Changing a Minibinder Against a Putative Lyase

The target is a putative lyase from Methanobrevibacter woesei.

Target sequence: METIIYSTLQFNIMNIRYTTIIVNDMEESVNFYKEVFGFEVEKELNMPDKQIKFLTGENGSGVELIKEEDTEIGLNAIAVSVDDVEKAIEEIKSKIPTVEVQIVDVPNGKLGFVSDPNGVTIAISQK

Starting minibinder: NDEEFSEEELERKKKKLEKDVEFLEKIAKELKKEGDDEKAKEIEALIKILKDFIKELSFNKSFFSEAQNIIYAFLFILFQ

Backbone model:
């Protein structure tokens, strides 16, 4: 039935790249993903108000761990990559017309942001 | 659905974003020195967006959540 879901061909172009998780203890969280999943810290950044570590496995997917005060602990976002951000956003709006989507211009394209029904951010970027 | 911050919370959140901008400006300068002009342009775009958020400051929590989400996504891009 054509009205509520993207066609199978259209949806097969999306990939989950990483999840963003706000953590309580950075060292404990890093050790968990290293020991349990064999992830490695690929990059890290210490900003004045937050610590960020990217842990990935051999396929390039992984987790973005962030320690930041005054931010709710737990799953914060799911990042997906698509072939065409504008097209993906138009398809989302066609299926859920009341959805609010934020679009941000970047030098090499666009980023989209939409909230799922649970308040999780879906970050949409170009493959 | 937006919730308002108290004046104290708003000032703290604004100061936090301003510190993020200052740090990102340092990152952009370092990337230019290393010759990575493409990544520097991406950081400069993020900086512009954050400065616009700060100028359009409101007393609602969704506004700051949007700014934070944008920072997180851009930083991931930098590490690809």
């Amino acid at each position: 039935m054509e009205t509520i879901i993207y066609s199978t061909l259209q949806f097969n172009i999306m990939n989950i790249r990483y999840t963003t998780i706000i953590v309580n203890d950075m060292e404990e969280s890093v050790n968990f993903y290293k020991e349990v999943f064999g992830f490695e810290v690929e990059k890290e950044l210490n900003m004045p108000d937050k610590q960020i570590k990217f842990l990935t496995g051999e396929n390039g997917s992984g987790v973005e761990l962030i320690k930041e005060e005054d931010t709710e602990i737990g799953l914060n976002a799911i990042a997906v990559s698509v072939d065409d951000v504008e097209k993906a956003i138009e398809e989302i709006k066609s299926k859920i017309p009341t959805v609010e989507v934020q679009i941000v211009d970047v030098p090499n394209g666009k980023l989209g942001f939409v909230s799922d029904p649970n308040g999780v951010t879906i970050a949409i970027s170009q493959k | 659905n937006d919730e308002e911050f108290s004046e104290e919370e708003l000032e703290r959140k604004k100061k936090k974003l301003e510190k993020d901008v200052e740090f990102l400006e340092k990152i952009a300068k370092e990337l230019k020195k290393e010759g990575d002009d493409e990544k520097a342009k991406e950081i400069e775009a993020l900086i512009k967006i954050l400065k616009d958020f700060i100028k359009e400051l409101s007393f609602n929590k969704s506004f700051f959540s949007e700014a934070q989400n944008i920072i997180y996504a851009f930083l991931f891009i930098l590490f690809q």

All structures and binding outcomes here are computational predictions, untested by experiment.

The first mutant is Y72N, in the binder's third helix. Y72 lies against the target's I22, K50 and I66 and hydrogen-bonds to its E68. Predicted binding is essentially unchanged. The binder settles differently, with N72 against target F113, and the rearrangement may offset the lost ring. The starting design remains the current lead.

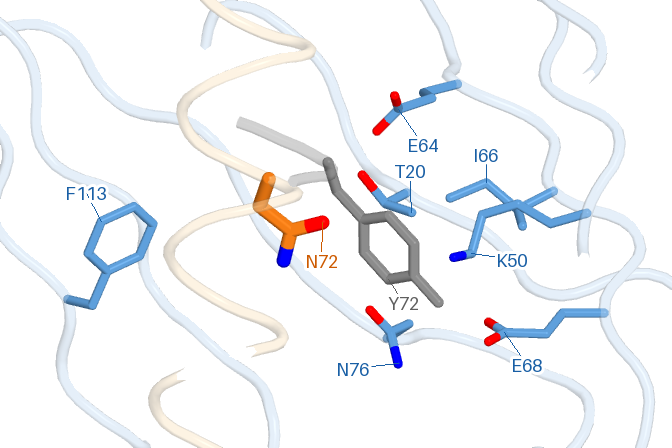
Y72N, with the old side chain gray, the new one orange and target residues, including K50, I66, E68 and F113, blue. Throughout, dashed lines are the polar contacts of just the one model drawn; only those that persist from model to model count as bonds in the text.

The next mutant is K16R/K19Q/Q80L. In helix 1, K16 touches target D49 and forms a salt bridge with target E68, while K19 and the terminal Q80 only graze the target. Binding is predicted to stay level. R16 pairs with target D70 and bonds to the E69 backbone, and L80 reaches target E42 and F54. Either positive side chain seems to suit this acidic loop.

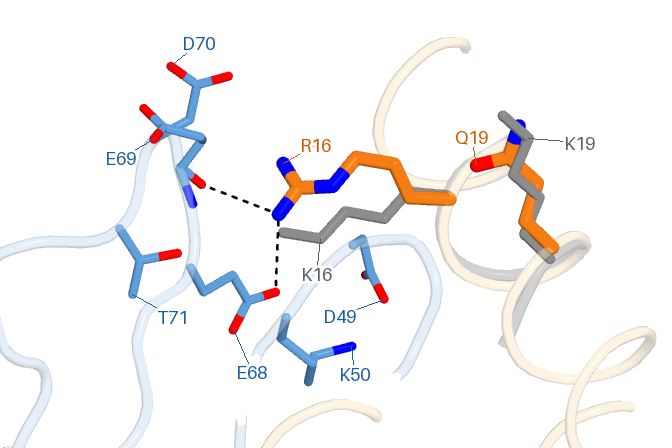
K16R and K19Q beside target D49, E68, E69 and D70.

D20L/Y72K/A73N alters Y72 again, along with A73, which touches target F113, and D20, which touches target M47 and forms a salt bridge with K50. The mutant is predicted to weaken binding. No reliable bound arrangement emerges, so contacts cannot identify the cause, though leucine cannot preserve the salt bridge.

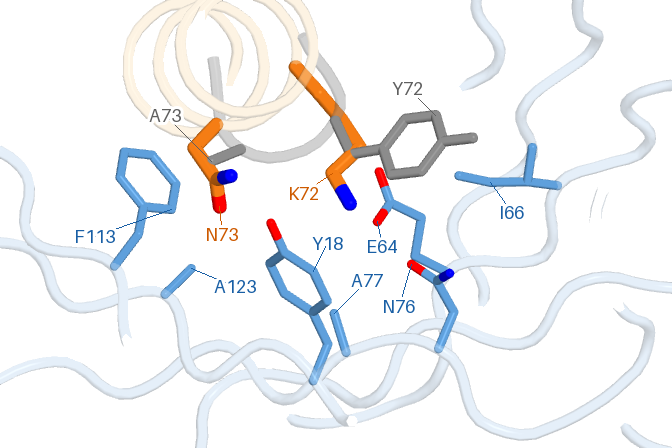
Y72K and A73N near target I66, N76 and F113.

Q68N shortens a helix 3 side chain that hydrogen-bonds to the target's E68. Computed binding holds steady. Asparagine makes the same bond, so either amide apparently has enough reach.

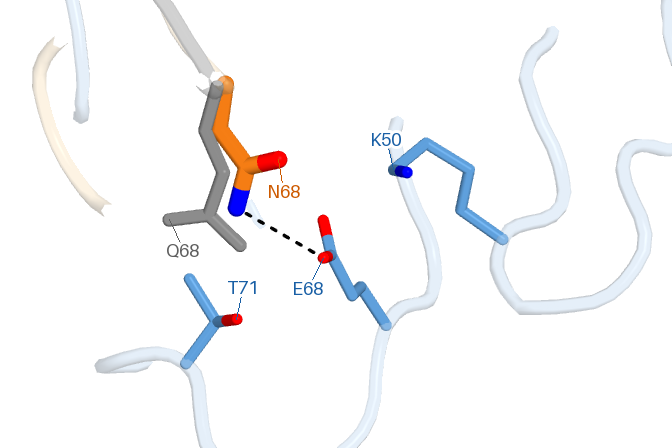
Q68N with target K50, E68 and T71.

L24M/N69A/Y72K combines lysine at 72 with changes to L24, which has no stable target contact, and N69, which touches target F113 and hydrogen-bonds to T121. There is no appreciable change in predicted binding. The binder repositions, with A69 against target F113 and K72 against F113 and T121. New nonpolar contacts, including binder F76 with target L111, may balance the lost hydrogen bonds.

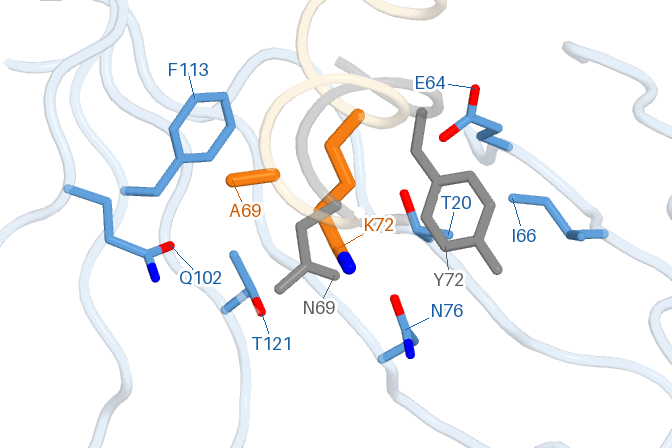
Y72K and N69A near target I66, F113 and T121.

K13A trims a helix 1 lysine that only brushes target D70. The prediction for binding is much the same. Alanine makes no lasting contact, and although some contacts change elsewhere, the lysine probably contributed little.

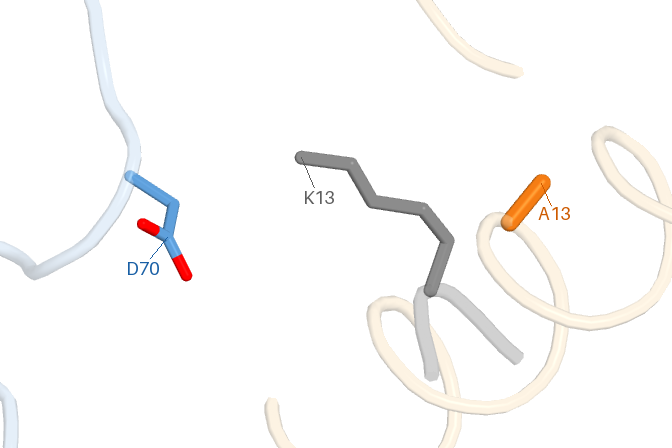
K13A beside target D70.

A73R puts a long, charged side chain where alanine touches target F113. It is predicted neither to strengthen nor to weaken binding. Arginine forms a salt bridge with target E64 and a hydrogen bond with T20, while binder N69 loses its bond to target T121. That loss, and the cost of stripping water from charged groups, may cancel the gain.

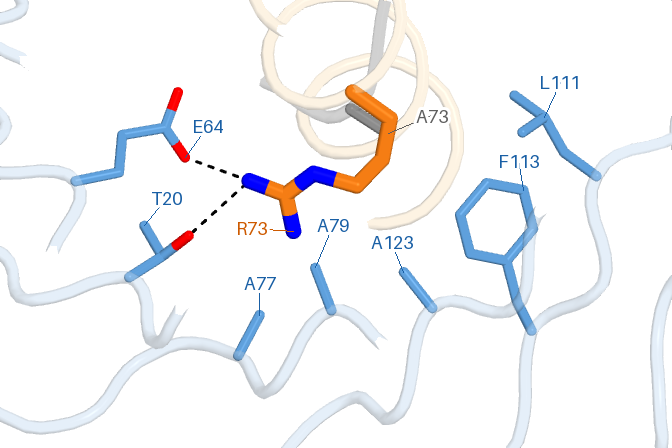
A73R with target T20, E64, F113 and A123.

In E42M/I49L/L75A, the original E42 of helix 2 rests on target P107, I49 skims target V104 and D105, and L75 touches target L45. Expected binding matches that of the current lead. M42 stays on P107, L49 meets V104, and A75 sits against target I52 and F54. Position 75 apparently needs no large side chain in this setting.

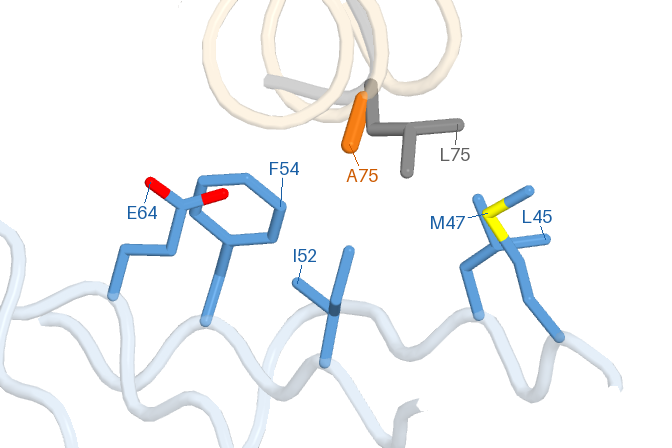
L75A near target L45, I52 and F54.

I70L/L75W/F79E acts along helix 3, where I70 touches target V104 and F113, L75 touches L45, and F79 lies against K43, L45 and F54. Together the changes are predicted to weaken binding. The binder moves, L70 keeps only V104, and E79 hardly reaches K43, although W75 adds target I52 and a hydrogen bond to E64. Replacing a ring with a charge on a largely nonpolar patch is a plausible cause, but it is not isolated.

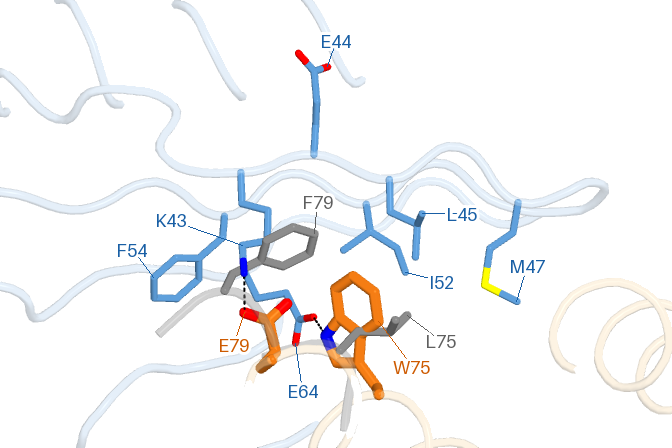
L75W and F79E with target K43, L45, I52, F54 and E64.

D20N/N69G/F79N changes the binder's salt-bridge partner for target K50, its hydrogen-bond partner for T121, and the ring beside L45 and F54. Weaker binding is predicted. The model finds no dependable placement for the binder. Losing the charge, losing the ring or loosening the helix with glycine could each contribute.

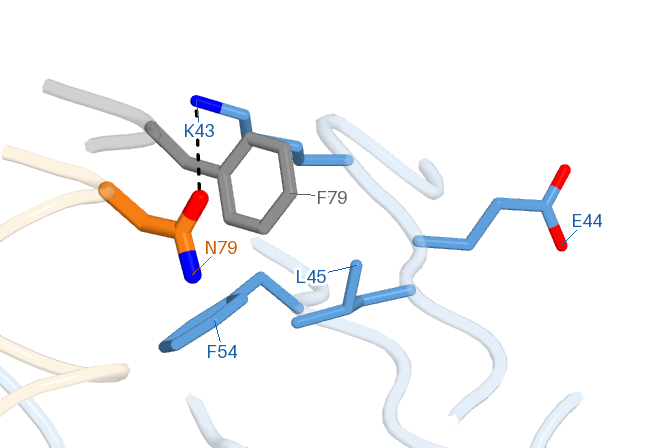
F79N near target K43, L45 and F54.

E42L/L75Y/I77L replaces residues that touch target P107, touch L45 and graze L111, respectively. Modelled binding stays about where it was. L42 retains P107, Y75 spreads over target L45, M47 and I52, and L77 meets L111. With alanine and tyrosine both tolerated at 75, added bulk there seems to offer little.

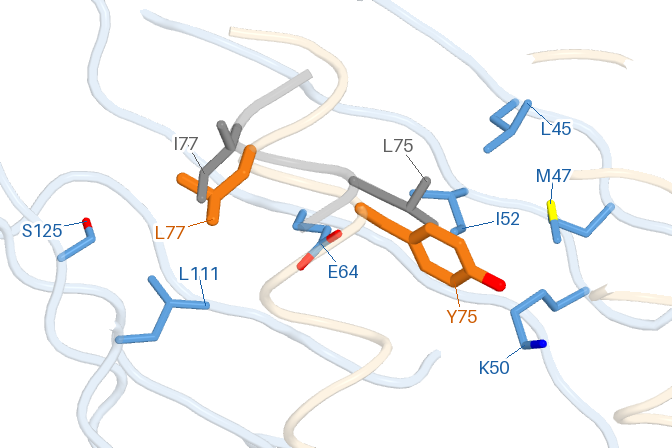
L75Y and I77L with target L45, M47, I52 and L111.

E66P changes a residue near the start of helix 3 that lies against target Q102. This mutant is predicted to strengthen binding and becomes the current lead. Proline keeps the contact, while binder F53 gains target V104, binder I71 gains M47 and K50, and the hydrogen bonds from binder Q68 and N69 disappear. Proline often suits a helix's first turn and may steady this one. Removing a negative charge may also help against an acidic target.

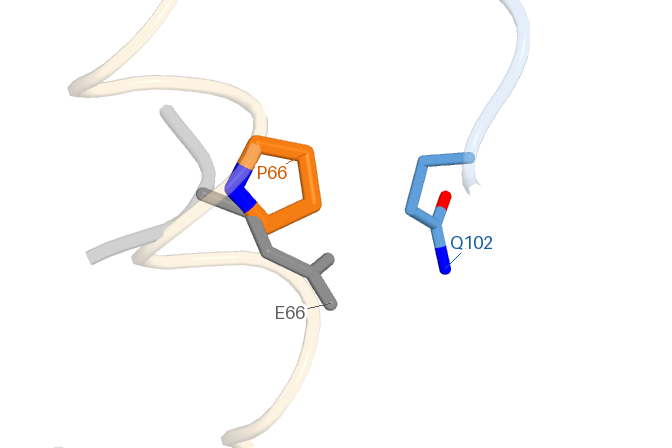
E66P beside target Q102.

A45F enlarges a helix 2 alanine that touches target P107. It is predicted to weaken binding sharply. The ring contacts target D105, V106 and P107, but helix 3 loses contacts, including binder I71 with target K50. Bulk against this loop probably disturbs the seating of the rest of the binder.

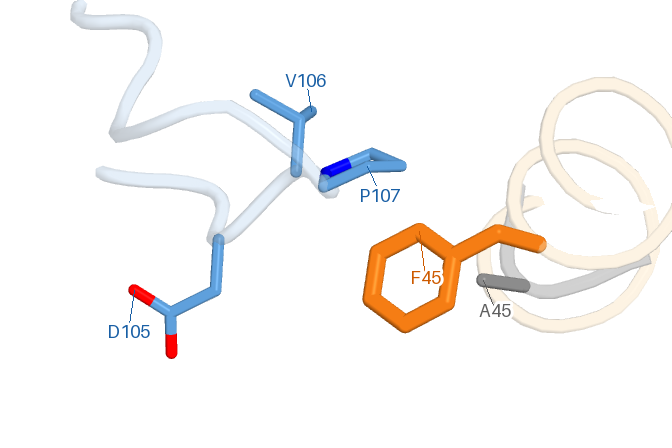
A45F with target D105, V106 and P107.

Next comes D20T/L75F/F79Y. In the current lead, D20 pairs with target K50, L75 touches target K43, E44, L45 and F54, and F79 makes a backbone hydrogen bond to K43. The prediction is for much weaker binding. The binder shifts, T20 lacks the salt bridge, and F75 keeps only L45, while Y79 preserves the backbone bond. The losses at 20 and 75 are both possible causes.

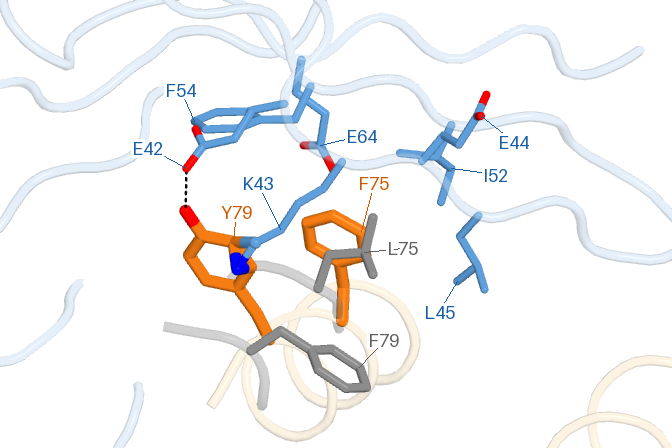
L75F and F79Y near target K43, E44, L45 and F54.

N1S/Y72K/L78I changes N1 and L78, neither in regular contact with the target, and Y72, which touches target I22, K50, I66 and N76 and bonds to E68. Binding is predicted to strengthen, and all three changes pass into the current lead. The binder reseats, with K72 hydrogen-bonding to target N76 and lying along F113 and T121. Binder N69 and the P66 backbone bond to target Q102, while I78 grazes K43. Lysine's hydrocarbon stem and polar tip may suit this mixed surface, but Y72K brought no predicted gain in earlier combinations, so any benefit seems to depend on its companions.

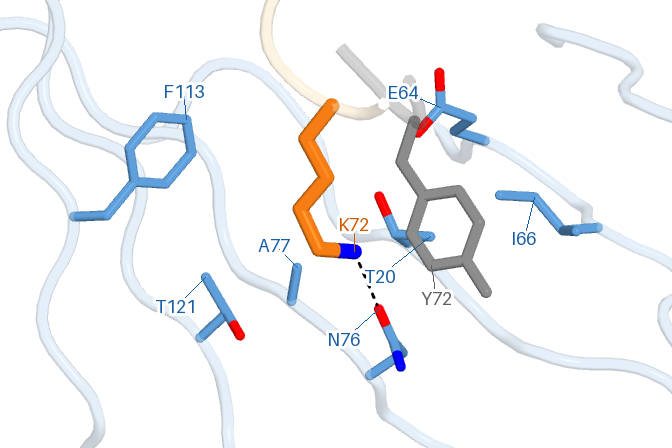
Y72K with target I66, N76, F113 and T121.

I27E/K41D/E42A replaces I27 and K41, which make no persistent target contact, and E42, which rests on target P107. These changes are also predicted to strengthen binding, and the mutant becomes the current lead. A42 keeps P107 and binder E38 joins it there, while binder R12 forms a salt bridge with target D70 and binder A73 gains target V104. A smaller residue at 42 may let the loop sit closer, although E27 and D41 could act indirectly.

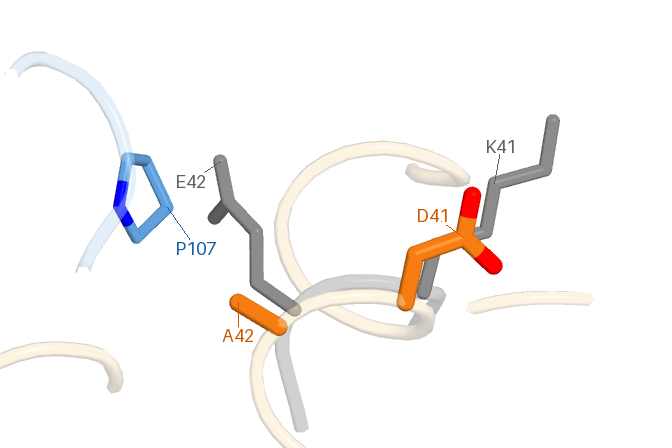
E42A and K41D near target P107.

In K19E/D20Y/A73S, the outgoing K19 touches target P48, D20 pairs with K50, and A73 lies against V104 and F113. A large loss of binding is predicted. The binder is displaced, E19 loses contact, and S73 only skims the surface. Y20 hydrogen-bonds to target D49 but cannot form the salt bridge, and binder R12 loses target D70. An added negative charge near the acidic loop and poorer nonpolar contact at 73 may both compound these losses.

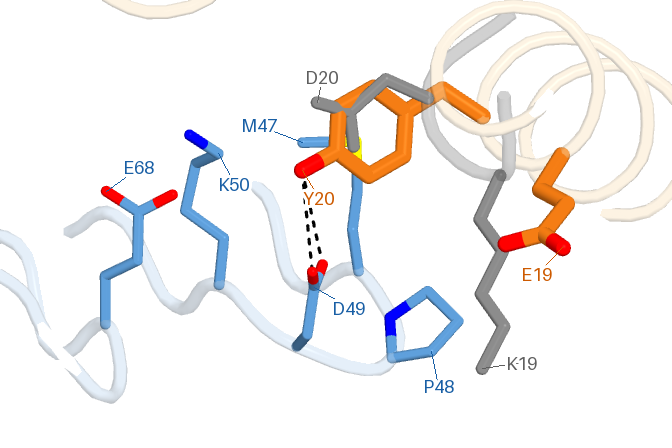
D20Y and K19E with target M47, P48, D49 and K50.

I77W enlarges a helix 3 residue that fits against target V106 and P107. This change alone is predicted to weaken binding greatly. Tryptophan touches V106 and L111 as the binder moves, and the hydrogen bonds from binder P66 and N69 to target Q102 are lost. Leucine was tolerated here in an earlier background, so the large indole is probably too bulky for this seating.

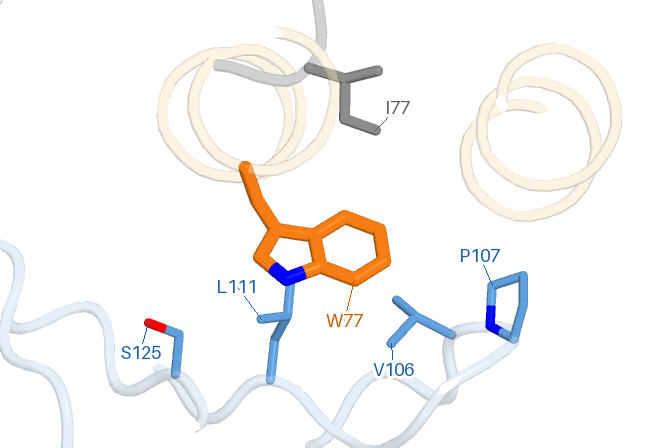
I77W near target V106, P107 and L111, with the old binder overlaid on the new pose.

N69S/I71V/F79I alters N69, which bonds to target Q102 and touches F113, I71, which grazes target M47 and K50, and F79, which covers target K43, E44, L45, I52 and F54. The mutant is predicted to weaken binding. S69 loses the Q102 bond, V71 remains peripheral, and I79 touches only target Y18 and F54. The backbone bond to target K43 passes to binder I78. The lost side-chain bond and the narrower coverage at 79 could each matter.

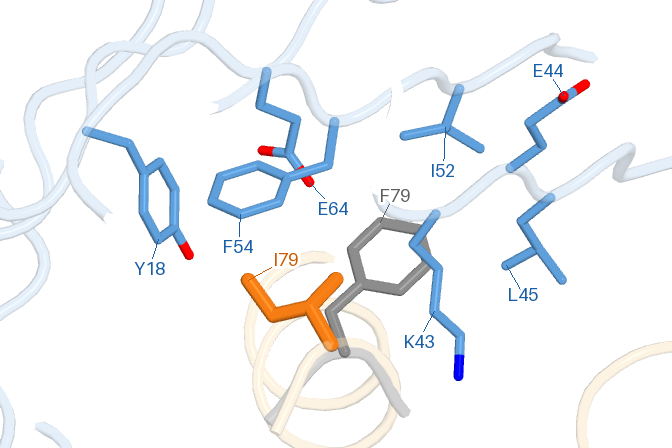
F79I with target Y18, K43, L45, I52 and F54.

The best design overall is the current lead, carrying N1S/I27E/K41D/E42A/E66P/Y72K/L78I. Its interface is modelled with confidence, and it is predicted to bind far more strongly than the starting design.

Final sequence: SDEEFSEEELERKKKKLEKDVEFLEKEAKELKKEGDDEKADAIEALIKILKDFIKELSFNKSFFSPAQNIIKAFLFIIFQ

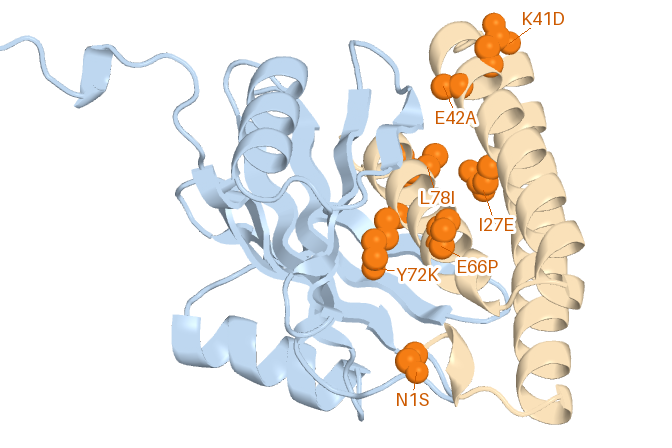
The final complex, with the target pale blue, the binder pale orange and side chains that differ from the start as orange spheres.

Against this target, the predictions favor a helix that lays nonpolar side chains across the strands and the adjoining loop. Binder F74, L75 and F79, helped by F23 from helix 1, cover the target patch formed by L45, M47, I52 and F54. Binder A73, F76 and I77 cover target V104, V106, L111 and F113. Position 75 accepts different sizes, whereas every mutant replacing F79 is predicted to bind more weakly, though each also carries other changes.

The favored polar anchors are binder N69 and the P66 backbone for target Q102, and binder K72, in this setting, for target N76. Proline at 66 is the only change predicted to strengthen binding by itself. Helix 1 offers positive side chains at 12 and 16 to target D70 and E68, and aspartate at 20 to target K50. Keeping D20 is favored, again on evidence from combined changes only. Beside target V106 and P107, the predictions favor alanine at binder positions 42 and 45 and a medium aliphatic residue at 77. Large rings at 45 or 77 are the clearest things to avoid, since each alone is predicted to weaken binding severely despite making new contacts.